# Substitutions in a minibinder against a *Sinorhizobium* hemerythrin-like domain-containing protein

The target was a hemerythrin-like domain-containing protein from *Sinorhizobium*.

Target sequence: MTRQQRAVVWAKPAKEVARRLHPHFVREEEFALPPLSLLGALATGKLAPGMTDVLALTDRLEAELSGMLGEHKEIVAALGDLVAAVKAENMPKYTVFAQKLVLHARTEEEVLYPAAILVGHYVKRVLGR

Starting binder: FDEEAKDFFELLLETGDEESERYIKRLFKIFGAFEILSGFFPLLKNPKTVEKLKELFKEFKKKLSDEDGDEEDKDKAFRKWILKFLKILKKR

Backbone model:
């Protein structure tokens, strides 16, 4: 297999993974992950500056949760296509990348998104909302 | 993620087009921000830690759905859950 033939085999699935990851990570950075930064302050019982501001983010995460989970499914499928394409080339390093990213997506669904949503619920209760 | 992300970005560079280069620059920025947050949650890469956190969340959700608990008890459960959650993540 020539070098250019190998690049063509992998380029489409790798580009598809990147294309799906980009807008998903933008949304995570915008509203899904920032509420987790309050966990340290909330554990001490202190009211954190910006607690009110986080509610817009956690409300948005809750409203868009099914869309975020759908994006995870599409990313996992694209990673499967990438792994299939590189398996014929015996390139285990891209398989490890895919495995770690699948684990990251599962951790978000099972732990991080629920934790961020619970932060929002707790802040609402503390503020009497 | 650093080493595996570099390998993936190297693969994208082999395509040689501007769209891939734009994705690489954006993904570096996003992975850089995520690495800062991962310093806060390094144990999330360990599947046993993830299992422990899932069970903690299930126990907490069961407590919140308990019809016999009043709202003050549920507030205490929230705080206790946060403390346990953070202890698991900060374990060295």

Nothing was assayed; all structures and effects on binding were predicted by a model.

## 1. Position 44

When it came to changing binder leucine 44 to phenylalanine, predicted binding improved. The starting binder could not be placed reliably on the target. In the mutant, Phe44 of helix 3 only grazed target Leu103, too little contact to explain the gain. This mutant became the working design.

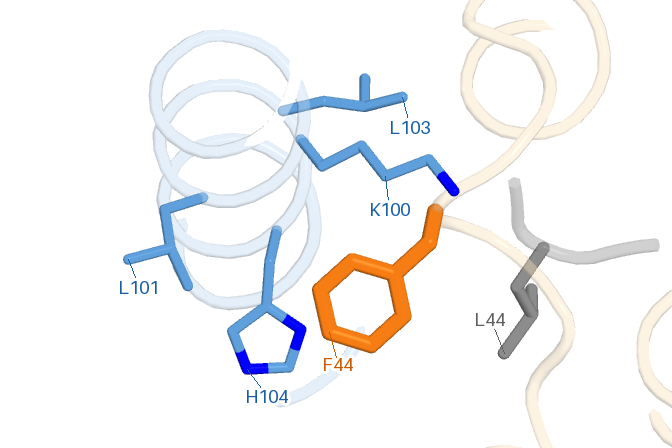
Leucine 44 to phenylalanine near target Leu103 and His104, with the old side chain gray, the new one orange and target residues blue. Throughout, dashed lines are the polar contacts of just the one model drawn; the text counts only contacts that most of the models share.

## 2. Positions 2, 7 and 85

There was reason to expect that changing aspartates 2 and 7 to glutamate and phenylalanine 85 to leucine would weaken binding. Asp2 had lacked a steady partner, Asp7 had rested on target Tyr94, and Phe85, in helix 5, had covered target Leu39, Val111 and Ala115. Leucine may have filled that nonpolar patch less well, but the mutant's placement was too uncertain to tell. It was discarded.

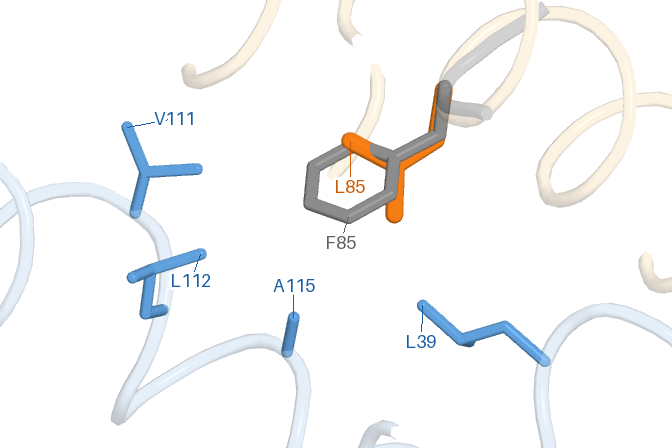
Phenylalanine 85 to leucine, with target Leu39, Val111, Leu112 and Ala115.

## 3. Positions 31 and 79

Changing phenylalanine 31 to leucine and arginine 79 to glutamate was expected to lower affinity sharply. Phe31, in helix 2, had met target Phe25 and Phe97, while Arg79, in helix 5, had lain against target Ala43 and Gly45. No dependable complex emerged, and the mutant was dropped. Either the lost ring or the reversed charge could have been responsible.

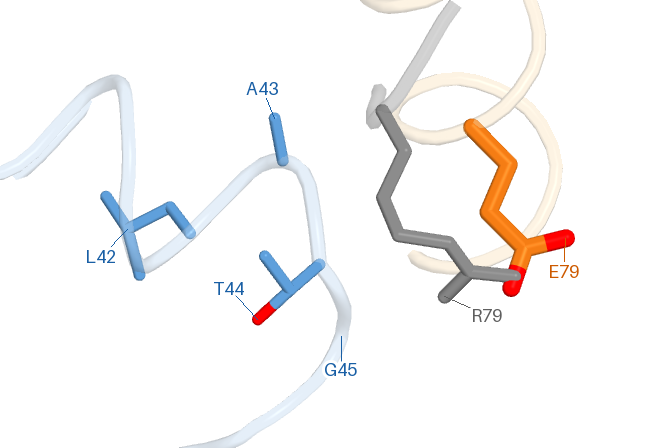
Arginine 79 to glutamate, overlaid on the earlier pose beside target Leu42 to Gly45.

## 4. Positions 5, 60 and 61

Computationally, the binder changing alanine 5 to leucine, phenylalanine 60 to leucine and lysine 61 to isoleucine bound far more favorably than the working design. Leu5, like alanine, only brushed target Phe97. In helix 4, Leu60 touched target Leu118 less than phenylalanine had, and Ile61 gained a faint contact there. Binder Phe34 moved from target Leu33 and His104 to Phe25 and Val26. The new side chains' weak contacts did not explain the gain, which may have reflected a reseating of the binder. All three substitutions were carried forward.

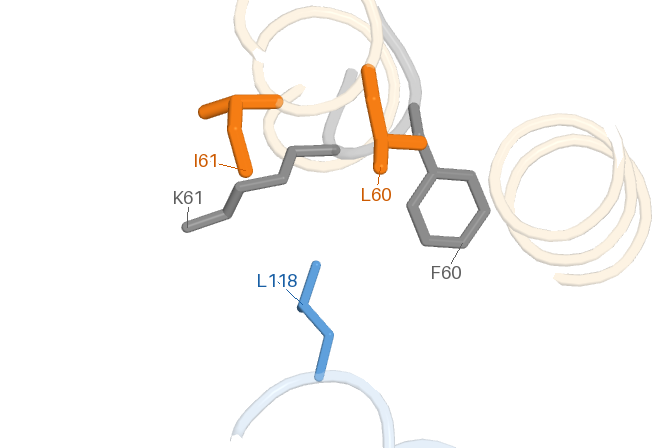
Phenylalanine 60 to leucine and lysine 61 to isoleucine, with target Leu118.

## 5. Position 37

The predicted outcome of changing leucine 37 to tyrosine was a large loss of target engagement. Leu37, in helix 3, had packed against target Phe25 and Leu33 and made a backbone hydrogen bond to Glu29. Tyrosine kept only Leu33, and binder Glu35 also lost its backbone bond to target Glu29. The bulkier, more polar ring probably displaced this segment, so leucine stayed.

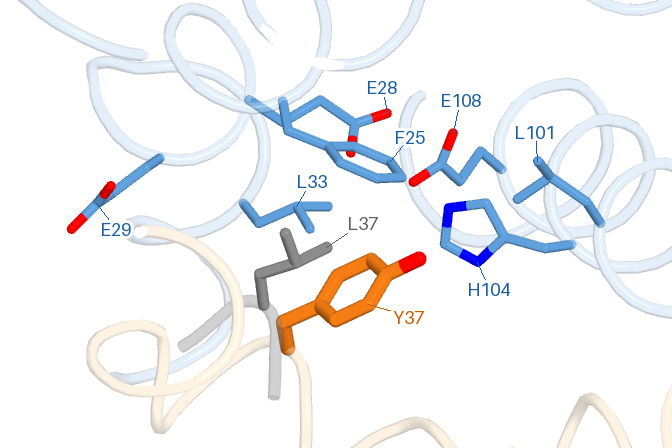
Leucine 37 to tyrosine, with target residues including Phe25, Glu29 and Leu33.

## 6. Position 39

For glycine 39 to glutamate, predicted affinity declined steeply from the working design. Neither residue touched the target steadily, yet binder Glu19 and Tyr23 lost their packing against target Lys15. The effect was presumably indirect, perhaps through the shape of helix 3. Glycine was retained.

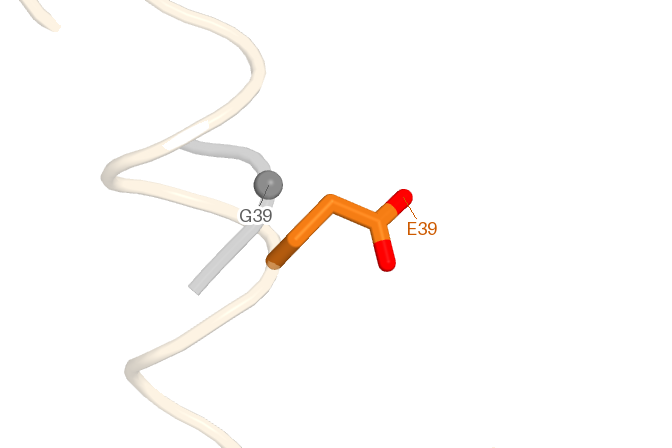
Glycine 39 to glutamate, with no target residue near enough to draw.

## 7. Positions 27, 79 and 86

With leucine 27 and arginine 79 changed to tyrosine and leucine 86 to isoleucine, modelled binding became much worse. Tyr27 extended leucine's contacts with target Ala18 and His22 to Leu21 and Phe25, and Ile86 settled against target Leu39. Tyr79, however, traded arginine's hydrogen bond to target Tyr122 for one to the Ala43 backbone. Salt bridges from binder Glu10 and Glu19 to target Lys93 and Lys15 also disappeared. These polar losses may have outweighed the added packing, and the mutant was rejected.

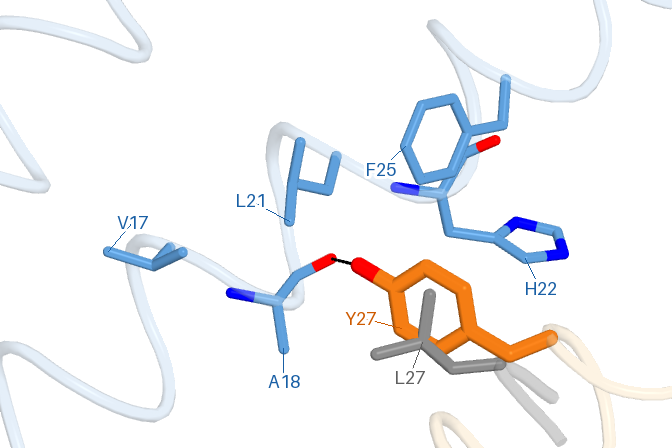
Leucine 27 to tyrosine, with target Val17, Ala18, Leu21, His22 and Phe25.

## 8. Positions 8 and 86

There were grounds to expect that changing phenylalanine 8 to isoleucine and leucine 86 to methionine would make binding much weaker. Phe8, in helix 1, had filled a hydrophobic pocket of target Ala14, Val17, Ala18, Leu82 and Phe97; isoleucine reached only Phe97. Met86, like leucine, merely skimmed target Leu39, making the underfilled pocket the likelier cause. Neither substitution was kept.

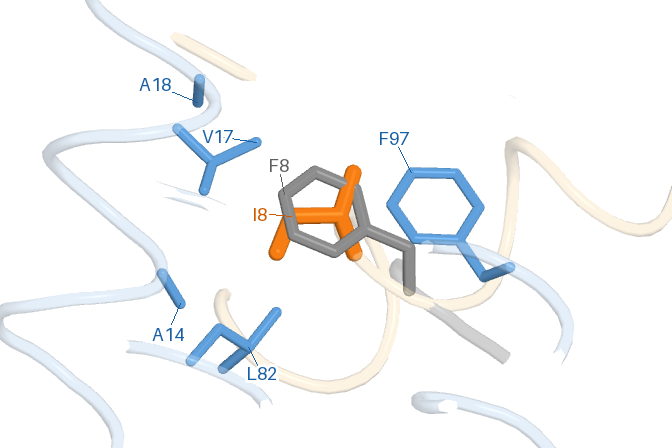
Phenylalanine 8 to isoleucine, with target Ala14, Val17, Ala18, Leu82 and Phe97.

## 9. Positions 14, 30 and 79

Changing glutamate 14 to aspartate, isoleucine 30 to glutamate and arginine 79 to tyrosine was expected to reduce affinity greatly. Asp14 preserved the salt bridge to target Arg3 but left Trp10. Glu30 gave up isoleucine's packing on target His22 and Phe25 and brought a negative charge near Glu29. Tyr79 again lacked the hydrogen bond to target Tyr122. Each could have contributed, and the working design stood.

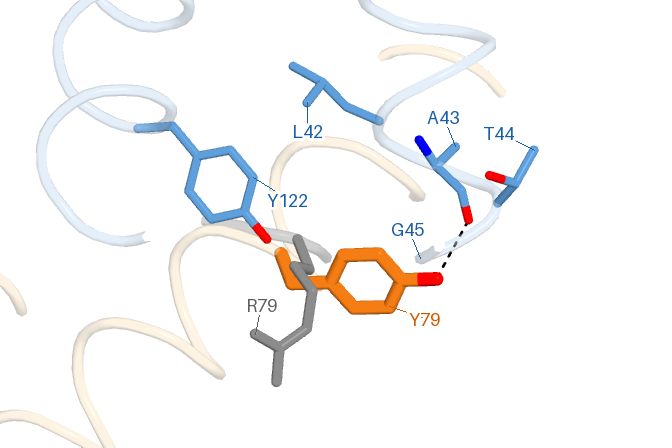
Arginine 79 to tyrosine, with the old binder overlaid on the new pose beside target Leu42 to Gly45 and Tyr122.

## 10. Positions 57, 75 and 86

In the model, the binder changing phenylalanine 57 to tyrosine, aspartate 75 to serine and leucine 86 to methionine bound far less favorably than the working design. Tyr57 retained target Pro114 and Leu118 but lost Val111 and Ala115, while Met86 packed against target Leu39. Uncharged Ser75 forfeited aspartate's salt bridge to target Arg125, a plausible but unisolated cause. The mutant was set aside.

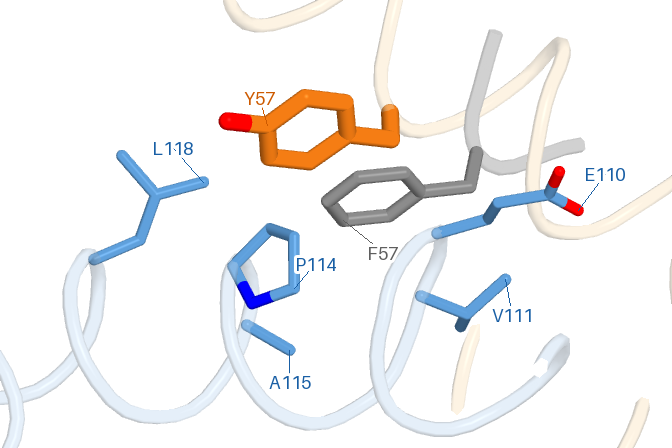
Phenylalanine 57 to tyrosine, with target Val111, Pro114, Ala115 and Leu118.

## 11. Positions 15 and 57

The computed outcome of changing threonine 15 to valine and phenylalanine 57 to threonine was improved engagement. Val15 kept target Ala11 but not Trp10, and Thr57 only grazed target Pro114 and Leu118, where phenylalanine had packed. Elsewhere, binder Glu10 gained packing on target Tyr94, Leu11 a backbone hydrogen bond to target Trp10, and Ile36 packing on target Glu29. Since both substituted sites lost contact, the benefit may have come from the helices settling differently. This became the working design.

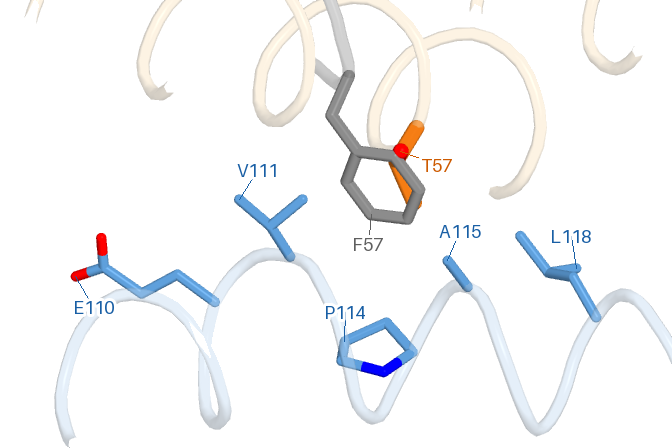
Phenylalanine 57 to threonine, with target Val111, Pro114, Ala115 and Leu118.

## 12. Positions 1 and 27

For phenylalanine 1 to methionine and leucine 27 to phenylalanine, predicted affinity showed no real departure from the working design. Met1 lost the contact with target Lys100, whereas Phe27 reached beyond target Ala18 to Leu21, His22 and Phe25. The effects may have cancelled, or both been small. A ring thus appeared tolerable at position 27, although the mutant was not adopted.

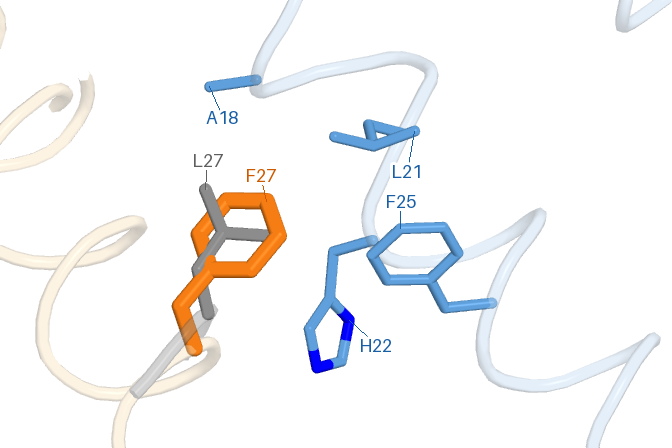
Leucine 27 to phenylalanine, with target Ala18, Leu21, His22 and Phe25.

## 13. Positions 41 and 44

When phenylalanine 41 was changed to valine and phenylalanine 44 to leucine, predicted binding worsened. Val41 no longer reached target His104. Leu44 kept His104 and met target Leu103, but lost Thr107 and Leu112. Binder Glu35 and Ile36 also lost their backbone bonds to target Glu29. Smaller side chains probably seated helix 3 less firmly, consistent with the first mutant, and both phenylalanines stayed.

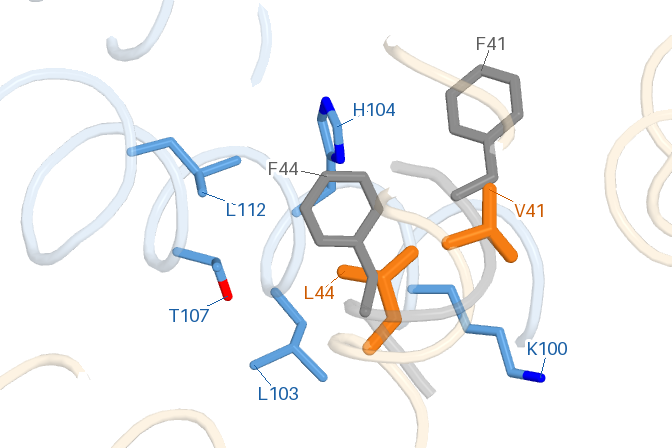
Phenylalanine 41 to valine and phenylalanine 44 to leucine, with target Leu103, His104, Thr107 and Leu112.

## 14. Positions 44 and 53

There was reason to expect that changing phenylalanine 44 to tryptophan and leucine 53 to arginine would weaken binding considerably. Trp44 kept target Leu112 but exchanged His104 and Thr107 for Leu36 and Leu39. Arg53, in helix 4, all but lost leucine's contact with target Val111. An oversized ring, a charge beside a nonpolar surface, or both could explain the loss. The mutant was discarded.

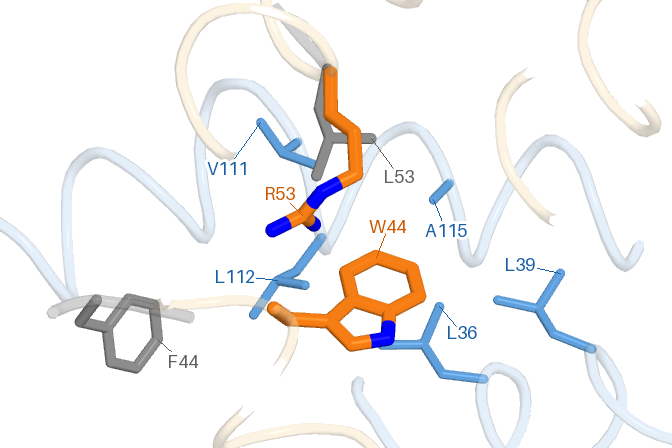
Phenylalanine 44 to tryptophan and leucine 53 to arginine, with the old binder overlaid on the new pose near target Leu36, Leu39, Val111 and Leu112.

## 15. Position 8

Changing phenylalanine 8 to isoleucine, this time alone, was expected to lower affinity severely. Ile8 held target Leu82 and Phe97 but missed Ala14, Val17 and Ala18, and binder Glu10 lost its hydrogen bond to target Tyr94. The shorter, branched side chain apparently could not span the pocket, which could also account for the eighth mutant. Phe8 remained.

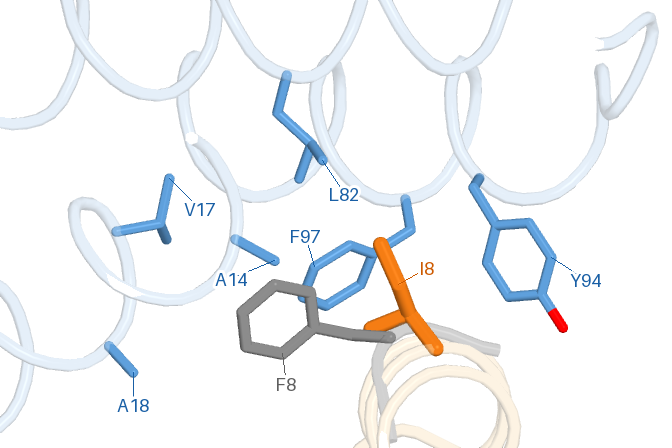
Phenylalanine 8 to isoleucine, with target Ala14, Val17, Ala18, Leu82, Tyr94 and Phe97.

## 16. Positions 14 and 43

Computationally, the binder changing glutamate 14 to arginine and leucine 43 to isoleucine bound less favorably than the working design. Arg14 still lay against target Trp10 and added a hydrogen bond to Tyr94, but Ile43 lost leucine's contact with target Thr107. Binder Leu11 also lost its bond to target Trp10 and its packing on Val86. The new hydrogen bond seemingly did not compensate, and neither substitution was kept.

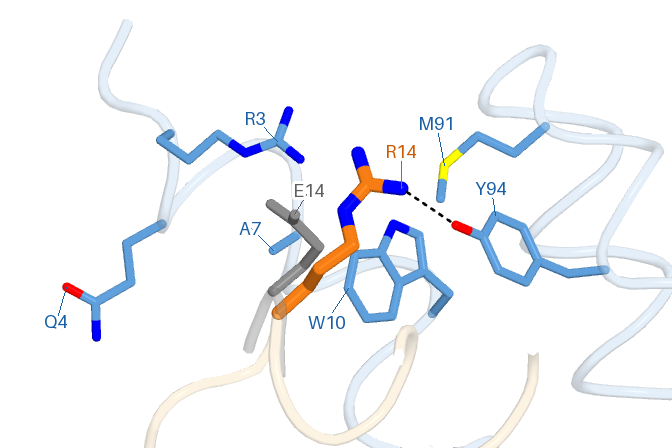
Glutamate 14 to arginine, with target residues including Arg3, Trp10 and Tyr94.

## What the predictions favored

The best design was the eleventh mutant, carrying Leu5, Val15, Phe44, Thr57, Leu60 and Ile61. It had a confidently modelled interface and was predicted to bind far better than the starting binder.

Final binder: FDEELKDFFELLLEVGDEESERYIKRLFKIFGAFEILSGFFPLFKNPKTVEKLKELTKELIKKLSDEDGDEEDKDKAFRKWILKFLKILKKR

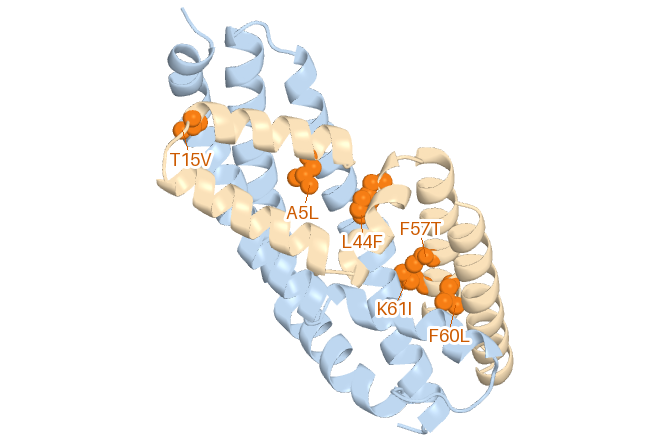
The final complex, with the target pale blue, the binder pale orange and side chains differing from the start as orange spheres.

The predictions favored well-fitted hydrophobic side chains. Single substitutions supported phenylalanine at binder position 8, in the pocket between target Ala14 and Phe97; leucine at 37, against target Phe25 and Leu33; phenylalanine at 44, against target His104, Thr107 and Leu112; and glycine over glutamate at 39.

Combined substitutions suggested, less firmly, keeping binder Ile30 and Phe31 on target Phe25, Phe41 on target His104, and Leu53 and Phe85 on target Val111. They also favored binder Asp75 paired with target Arg125, and Arg79 bonded to target Tyr122. Position 57 needed no ring.

The changes to avoid were shrinking the aromatic anchors, placing tyrosine at 37, adding charge at nonpolar contacts and disturbing the backbone bonds to target Glu29. Extra contact alone did not reliably improve predicted binding.